The target was RfaH, a transcription/translation regulatory transformer protein from Rahnella.

Target sequence (possibly one domain of the protein): MDSSLNARWYVIQTKPYKEVFAKEQLEKRDVNCYLPVITPLTEYGRRKKSSFSRKSECYEGVPFFPRYFFAEFDVEYIHTTRIKSTPGVSNIVNFGGVPATMTGREIVELQNQIERIIPHLLAEATPKKGEHVEIISGSFEGMPAIFEAGDGDKRSILLMELLGNTLRHSIENCDFKLLK

Starting binder, a 63-residue minibinder and the first lead: MSFFEEAYKRLEENEELKKKYKKNKEKDHKEELKMMIKYEAAKSEEERKKVLEEFEEFLKKLE

A model of the two together, with the target as the first chain:
């Protein structure tokens, strides 16, 4: 079924922290959605226990635009009141009666630009050799250290002084944080 | 606040920019897309403010 000769991309505003939920609810109504996320910029120092995140610690990603994502639909096929009444959705973004819309080409370009910037954001979030860190869990909690190198995707090598000696210590990325 | 909230708030406060935005809505928005990404990638409130100023300057240059 050719569903979208006159479809447009709209900007959906959601309730806080409901971006994925709202996207899923719209997808159940056959609305095509694009929710860009940044994965996992917060791994370092992230020994946390929220009641929701027993998993991963490989976090599922943070919305690139908090509270916003993009949805493609034809208003003649699904009325805006239905979109606005979808659970998790607060509004369709309008400016003075002019909806904020994007073309399919603009969405593809946005995807491409986000894909290009993510590695740079991840590199900036990664400690560099020589940066000062603090161990935040385990036997060495509270001790200062120097970041030396990565040790795989989830671990790093730190340099610590213990009894006047420099020690190379492998530790999970979530067990230390950058000092600024 | 997101780029969408801050940018559109500034458009509501400035009728000249609002008119330019409406007039140019159907055109290629590559610069707007770049500024949206810059805003959300910014590390400080000062950088975010700068991006919003660049957005306003971009709109002032539109016909």
């Amino acid at each position: 079924m050719d569903s979208s000769l006159n479809a447009r991309w709209y900007v959906i505003q959601t309730k806080p922290y409901k971006e994925v939920f709202a996207k899923e609810q719209l997808e159940k109504r056959d609305v095509n959605c694009y929710l860009p996320v940044i994965t996992p910029l917060t791994e370092y120092g992230r020994r946390k226990k929220s009641s929701f995140s027993r998993k991963s610690e490989c976090y599922e990603g943070v919305p690139f635009f908090p509270r916003y994502f993009f949805a493609e639909f034809d208003v003649e096929y699904i009325h805006t009141t239905r979109i606005k009444s979808t659970p998790g959705v607060s509004n369709i973004v309008n400016f003075g009666g002019v909806p904020a819309t994007m073309t399919g080409r603009e969405i593809v370009e946005l995807q491409n630009q986000i894909e290009r910037i993510i590695p740079h954001l991840l590199a900036e979030a990664t400690p560099k050799k020589g940066e000062h860190v603090e161990i935040i869990s385990g036997s060495f909690e509270g001790m200062p250290a120097i970041f030396e190198a990565g040790d795989g995707d989830k671990r790093s090598i730190l340099l610590m002084e213990l009894l006047g000696n420099t020690l190379r210590h492998s530790i999970e990325n979530c067990d230390f944080k950058l000092l600024k | 606040m997101s780029f969408f909230e801050e940018a559109y708030k500034r458009l509501e406060e400035n009728e000249e920019l609002k008119k330019k935005y409406k007039k140019n809505k159907e055109k290629d928005h590559k610069e707007e897309l770049k500024m949206m990404i810059k805003y959300e990638a910014a590390k400080s409130e000062e950088e975010r403010k700068k991006v919003l100023e660049e957005f306003e300057e971009f709109l002032k240059k539109l016909e």

Every structure and every binding outcome described here was computed, and none was measured in the lab.

The first candidate carried L11F, a swap in the binder's helix 1. The binder with L11F was predicted to underperform the current lead. Leu11 had rested against the target's Phe95, a loop residue. In the model, Phe11 held no lasting contact with the target at all, so the larger aromatic ring seemed not to fit where the leucine had. The starting design stayed the lead.

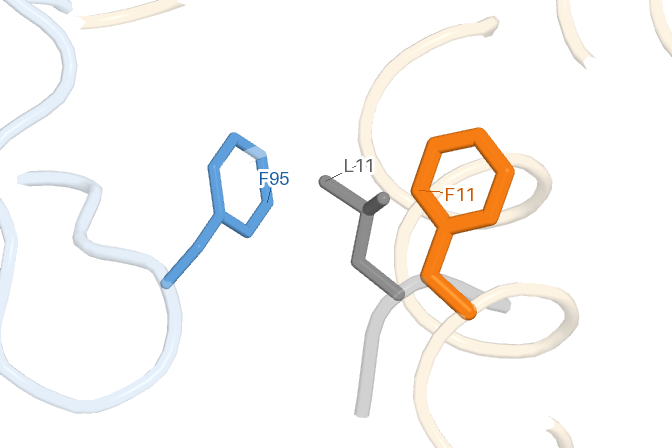
Close-up of L11F on the binder, with the old side chain in gray, the new one in orange and the target's Phe95 in blue. In every panel, a dashed line is a polar contact in that particular model; the text follows the consensus of the predictions, so the two can differ.

The next candidate combined E5R + E15K + K18L, with position 5 in helix 1 and the other two in helix 2. Binding of the binder after these swaps was predicted to be worse than that of the current lead. Glu5 had formed a salt bridge with the target's Arg67 and a hydrogen bond to its Tyr68, while Lys18 had lain against Phe95 and Glu15 had touched nothing steadily. The model did not settle on a reliable placement for the new binder, so the new contacts are unknown. One likely factor was that Arg5 set a positive charge near the positive Arg67, but the three swaps were not separated. The lead was unchanged.

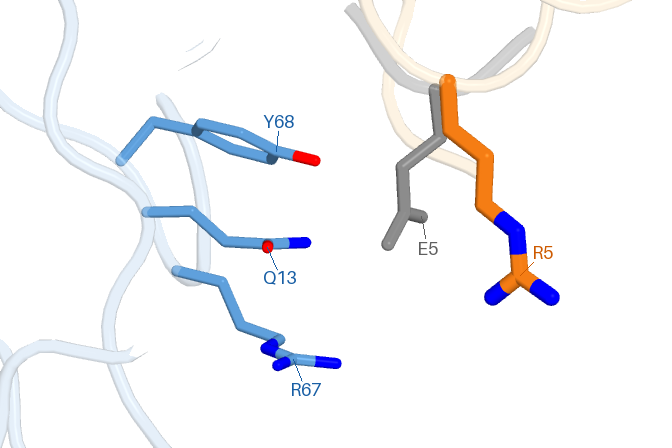
Close-up of E5R on the binder, with the target's Gln13, Arg67 and Tyr68.

H29F came next, in the middle of the binder's helix 2. For the H29F variant, the predicted strength of binding shrank. His29 had sat against Glu106, an acidic residue on a target helix. No trustworthy pose came out for the phenylalanine version, so its contacts could not be read. The swap did replace a polar ring with a purely hydrophobic one beside a charged residue, which may have counted against it. The starting design remained the lead.

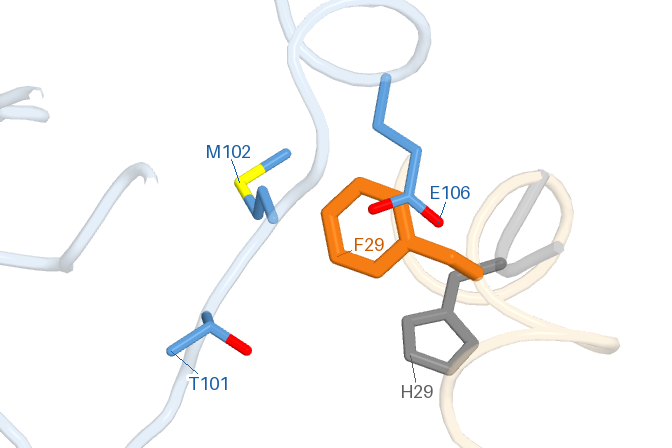
Close-up of H29F on the binder, laid onto the earlier design's pose, with the target's Thr101, Met102 and Glu106.

K43Y changed a loop residue just after helix 2. K43Y was predicted to be detrimental to binding the target, relative to the current lead. Lys43 had paired its positive charge with the target's Glu124 in a salt bridge. Tyrosine has no positive charge to offer, so losing that pairing was the probable cost, although the new side chain's position was too uncertain to describe. The lead did not change.

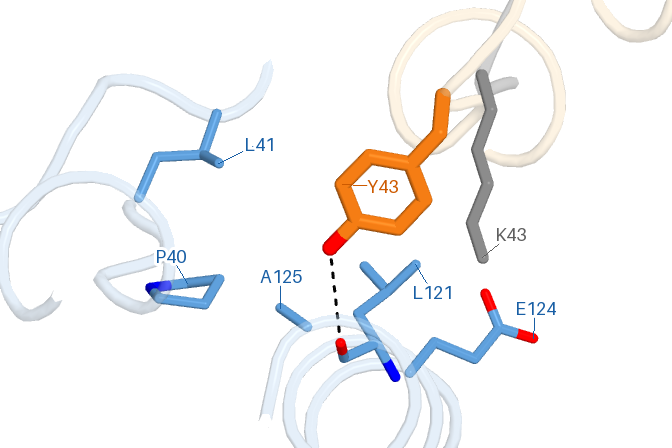
Close-up of K43Y on the binder, with the target's Pro40, Leu41, Leu121, Glu124 and Ala125.

The following candidate joined S2V + F4V + E12Q, one swap in the N-terminal loop and two in helix 1. The binder with these swaps was predicted to underperform the current lead by a wide margin. Ser2 had touched Tyr68, Phe4 had filled a patch made by the target's Val11, Phe65, Tyr68 and Phe70, and Glu12 had hydrogen-bonded to the backbone of Gly96. The modelled placement was unreliable after the change. Val4 was much smaller than the phenylalanine it replaced, which may have left that patch poorly covered, but this candidate alone could not assign blame among the three. The lead stood.

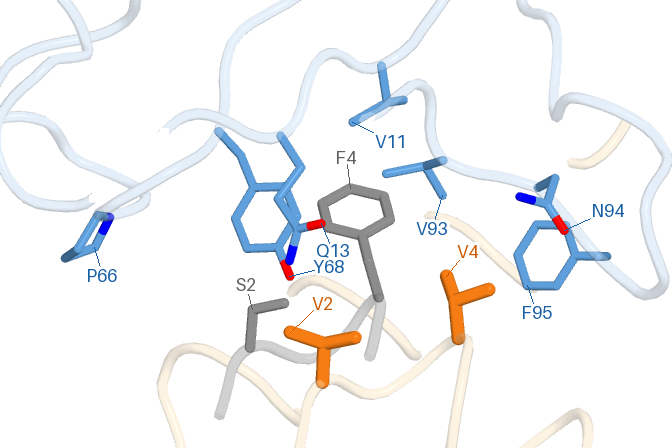
Close-up of F4V and S2V on the binder, with the target's Val11, Gln13, Pro66, Tyr68, Val93, Asn94 and Phe95.

E5W returned to position 5 in helix 1, this time as a single swap. Binding of the binder after E5W was predicted to be worse than that of the current lead. Glu5 still had its salt bridge with the target's Arg67 and its hydrogen bond to Tyr68 in the lead. Tryptophan is large and aromatic but uncharged, so it could not replace the salt bridge, which probably mattered here. The model gave no dependable view of where Trp5 went. The lead was kept.

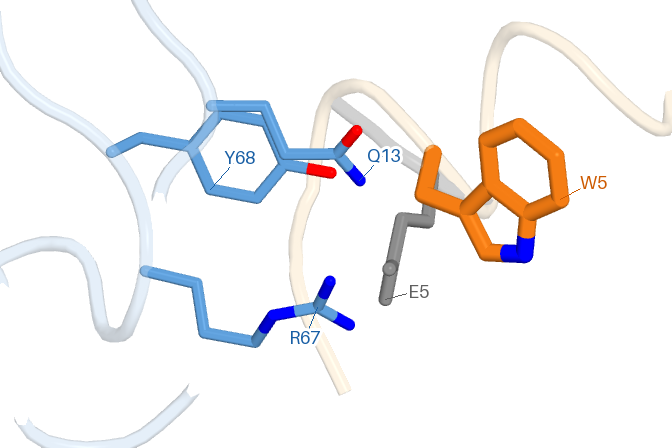
Close-up of E5W on the binder, laid onto the earlier design's pose, with the target's Gln13, Arg67 and Tyr68.

I37M altered a hydrophobic residue in the later part of helix 2. For the I37M variant, the predicted strength of binding shrank. Ile37 had nestled against the target's Phe64 and against Leu110, Gln113, Ile114 and Ile117 on a target helix. The binder then took up a different pose, in which Met37 met Phe65 and Phe70 instead. The long, flexible methionine seemed a poor stand-in for the compact isoleucine. The starting design was still the lead.

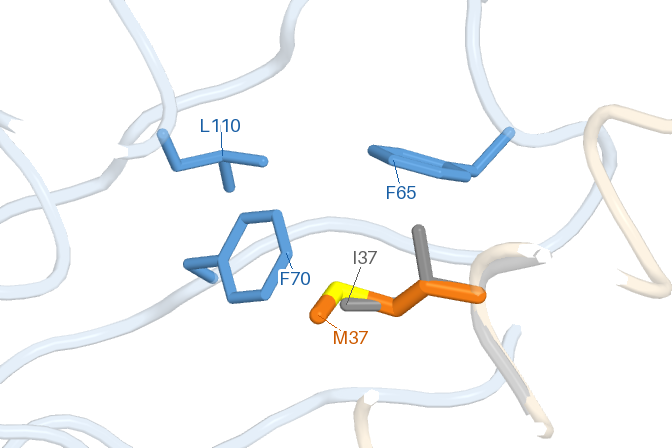
Close-up of I37M, with the old binder laid onto the new pose and the target's Phe65, Phe70 and Leu110.

I37V tested a second replacement at the same position. I37V was predicted to be beneficial for binding the target, relative to the current lead. Val37 kept Phe64, Gln113, Ile114 and Ile117 and gave up only Leu110. Valine is hydrophobic and branched like isoleucine, but one carbon smaller, which fits the preserved contacts. Those contacts do not show why it should surpass isoleucine. This candidate became the lead, and I37V was carried forward.

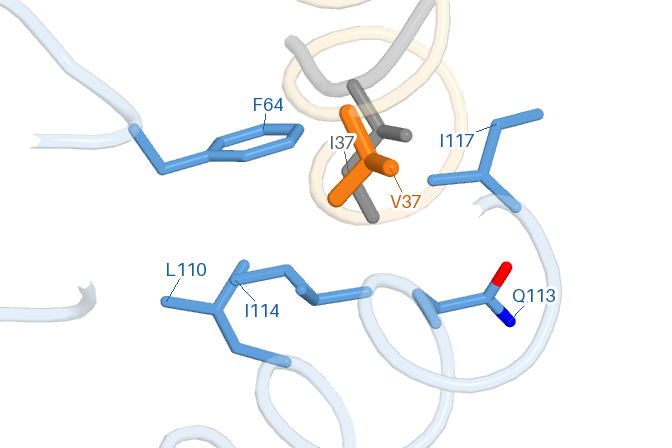
Close-up of I37V on the binder, with the target's Phe64, Leu110, Gln113, Ile114 and Ile117.

H29F was then tried again, now on the I37V lead. The binder with H29F was predicted to underperform the current lead. This time the side chain could be placed: Phe29 kept the contact with the target's Glu106 and added one with Met102. The extra contact did not pay off, perhaps because a nonpolar ring still had to sit beside an acidic residue. The lead remained the I37V binder.

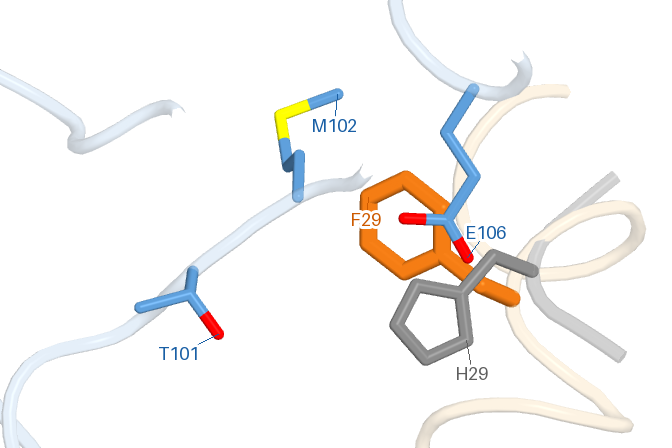
Close-up of H29F on the binder in the I37V background, with the target's Thr101, Met102 and Glu106.

F4V was next tested alone in helix 1. Binding of the binder after F4V was predicted to be far worse than that of the current lead. Phe4 had still been covering Val11, Phe65, Tyr68 and Phe70 of the target. Valine offers much less hydrophobic surface and no aromatic ring, a plausible reason for the large drop, though the model gave no firm position for it. The lead was unchanged.

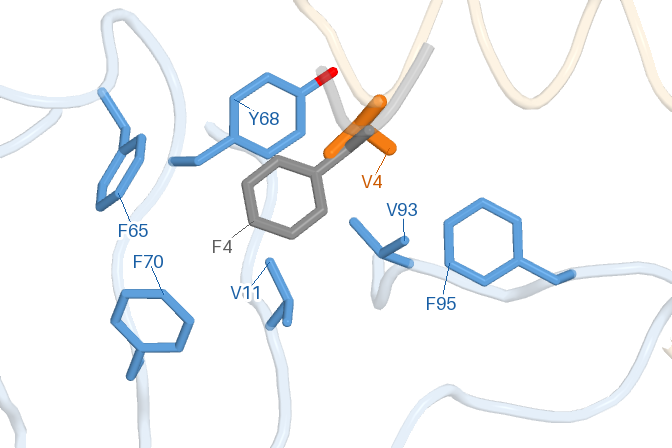
Close-up of F4V on the binder, with the target's Val11, Phe65, Tyr68, Phe70, Val93 and Phe95.

L11F was also repeated on the I37V lead. For the L11F variant, the predicted strength of binding shrank. Unlike in the starting design, Phe11 now held on to the target's Phe95, as Leu11 had. Nearby, the binder's Lys18 gained contact with Gly96 while Lys22 lost Phe95. These small exchanges do not clearly explain the result. The I37V binder stayed in the lead.

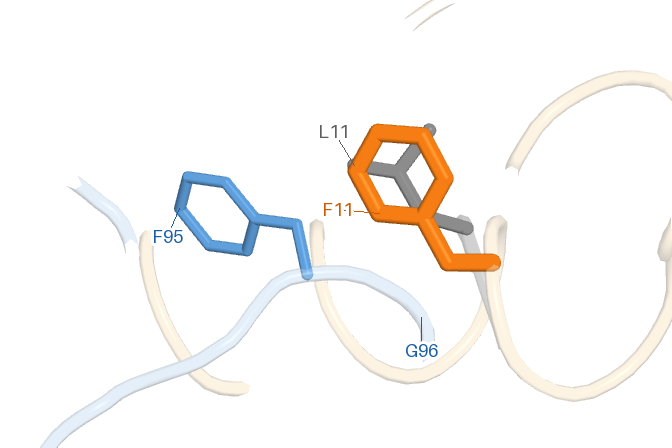
Close-up of L11F, with the old binder laid onto the new pose and the target's Phe95 and Gly96.

The next candidate brought together S2D + F4V + L11F, at the N-terminal loop and along helix 1. This trio was predicted to be beneficial for binding the target, relative to the current lead. Ser2 had only touched Tyr68, whereas Asp2 kept that contact, hydrogen-bonded to Tyr68 and formed a salt bridge with Arg67. The binder shifted, so that Val4 met Tyr68 and Val93, and Phe11 met Phe95 and Gly96. Tyr8 gained a hydrogen bond to the backbone of Asn94 but lost its packing on Phe95, and Glu12 lost its bond to the backbone of Gly96. The new acid facing a basic arginine was a likely help. Still, F4V and L11F had each lost alone on this same lead, and S2D was never isolated, so the gain belongs to the combination. All three swaps were carried forward.

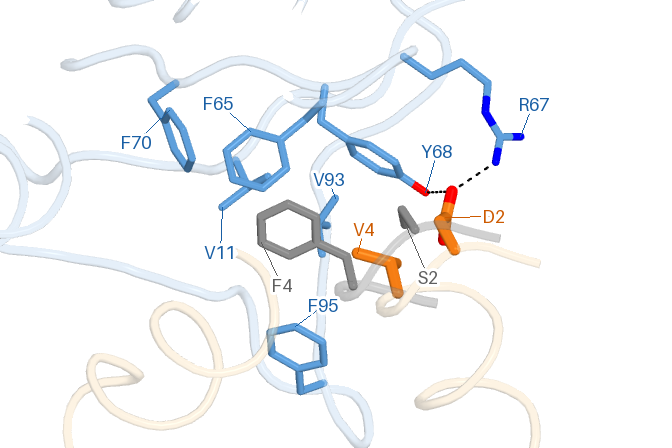
Close-up of F4V and S2D on the binder, with the target's Val11, Phe65, Arg67, Tyr68, Phe70, Val93 and Phe95.

H29F was tried on this new lead, where the shifted pose had given the histidine different neighbors. The binder with H29F was predicted to underperform the current lead by a wide margin. His29 now lay against the target's Phe95 and Ala100 and hydrogen-bonded to the backbone of Thr101. A phenylalanine side chain cannot make that hydrogen bond, which probably hurt. Where Phe29 ended up was not modelled with confidence. The lead held.

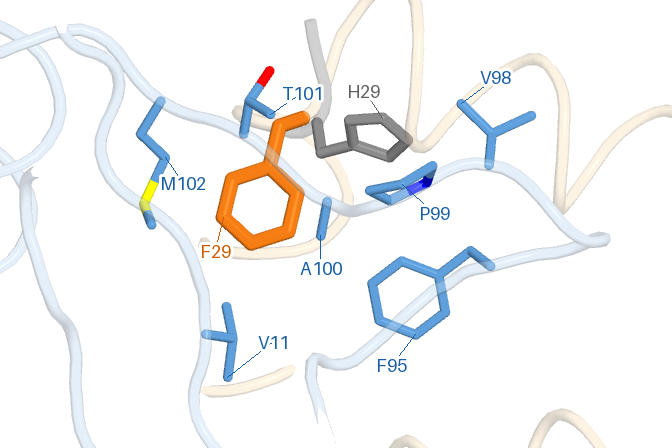
Close-up of H29F on the binder, laid onto the earlier design's pose, with the target's Val11, Phe95, Val98, Pro99, Ala100, Thr101 and Met102.

D28F swapped the residue just before it in helix 2. Binding of the binder after D28F was predicted to be better than that of the current lead. Asp28 had sat close to the target's Glu106, negative beside negative. Phe28 turned to Phe95 instead, removing the like charges and adding an aromatic contact, a reasonable explanation for the gain. Tyr8 regained Phe95 while losing its bond to the backbone of Asn94, and Leu33 picked up Phe70 and Leu110. D28F joined the lead.

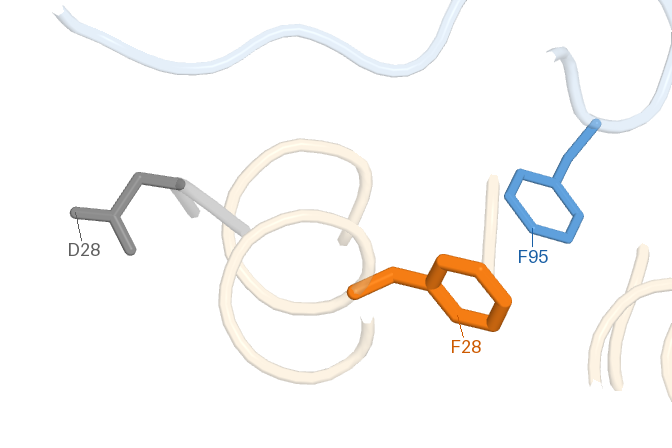
Close-up of D28F, with the old binder laid onto the new pose and the target's Phe95.

H29F had one more test, now beside Phe28. For the H29F variant, the predicted strength of binding shrank greatly. His29 had been touching Ala100, and Phe29 reached Phe95, Ala100 and Met102. The binder shifted as it did so, and Asp2 lost its salt bridge with Arg67 and all contact with Tyr68. Losing that charged pairing at the far end probably outweighed the added hydrophobic contact. The lead kept its histidine.

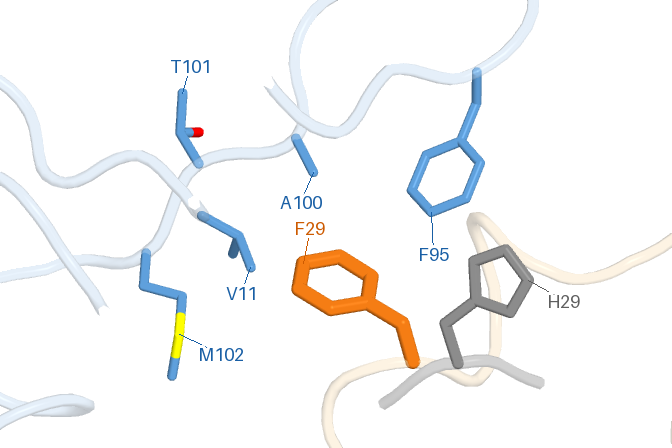
Close-up of H29F, with the old binder laid onto the new pose and the target's Val11, Phe95, Ala100, Thr101 and Met102.

E32F, one turn further along helix 2 from position 28, was the last candidate. E32F was predicted to be beneficial for binding the target, relative to the current lead. Glu32 had leaned on Phe95, and Phe32 covered both Phe95 and Val93. An uncharged aromatic ring suits such hydrophobic neighbors better than an acid does, which likely helped. Tyr8 also gained Val93 and the hydrogen bond to the backbone of Asn94, and Met36 touched Tyr68. E32F was carried into the lead.

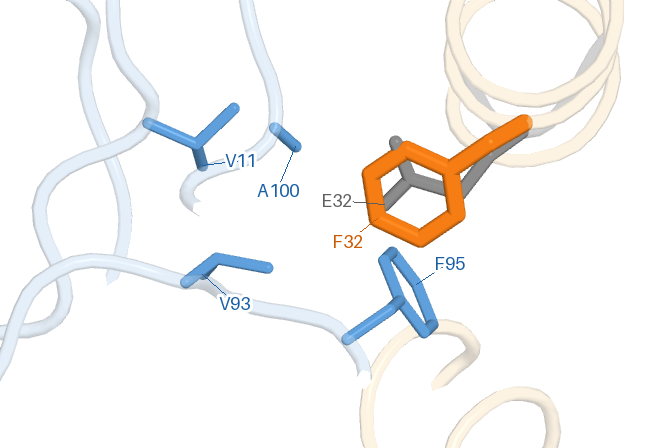
Close-up of E32F on the binder, with the target's Val11, Val93, Phe95 and Ala100.

That last lead was the best overall, predicted to bind far better than the starting design. It combined S2D + F4V + L11F + D28F + E32F + I37V.

Final binder: MDFVEEAYKRFEENEELKKKYKKNKEKFHKEFLKMMVKYEAAKSEEERKKVLEEFEEFLKKLE

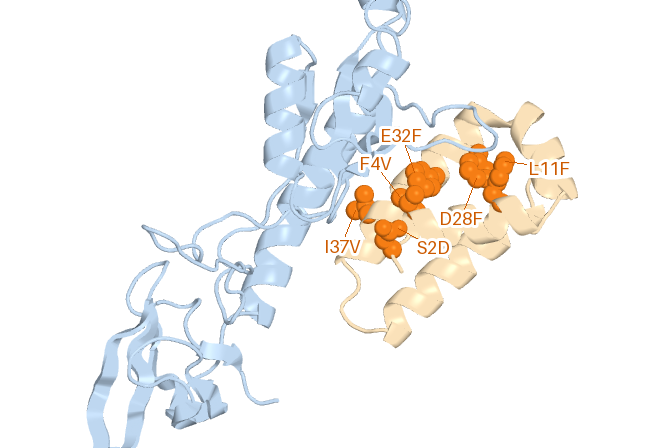
The whole final complex, with the target in pale blue, the binder in pale orange and the side chains that differ from the start as orange spheres.

For this target, the predictions favored a binder that surrounded Phe95 with hydrophobic and aromatic side chains while keeping charged partners at the edges. In the final model, Tyr8, Phe11, Phe28 and Phe32 all met Phe95. Phenylalanine was favored at 28 and 32 as single swaps, but at 11 only alongside S2D and F4V. Likewise, valine at 4 was favored only in that trio, and replacing Phe4 alone was predicted to be very costly.

Near Arg67, acids were preferred: Glu5 was worth keeping, and Asp2 looked useful, though it was never tested alone. Lys43 was best left to pair with Glu124. At 37, a compact branched side chain was favored, valine over isoleucine, with methionine worse. His29 was best kept, since phenylalanine lost there on every lead tried, even when it gained contacts. The things to avoid were an acid beside Glu106, the loss of charged pairs, and the assumption that a bigger aromatic ring helps everywhere.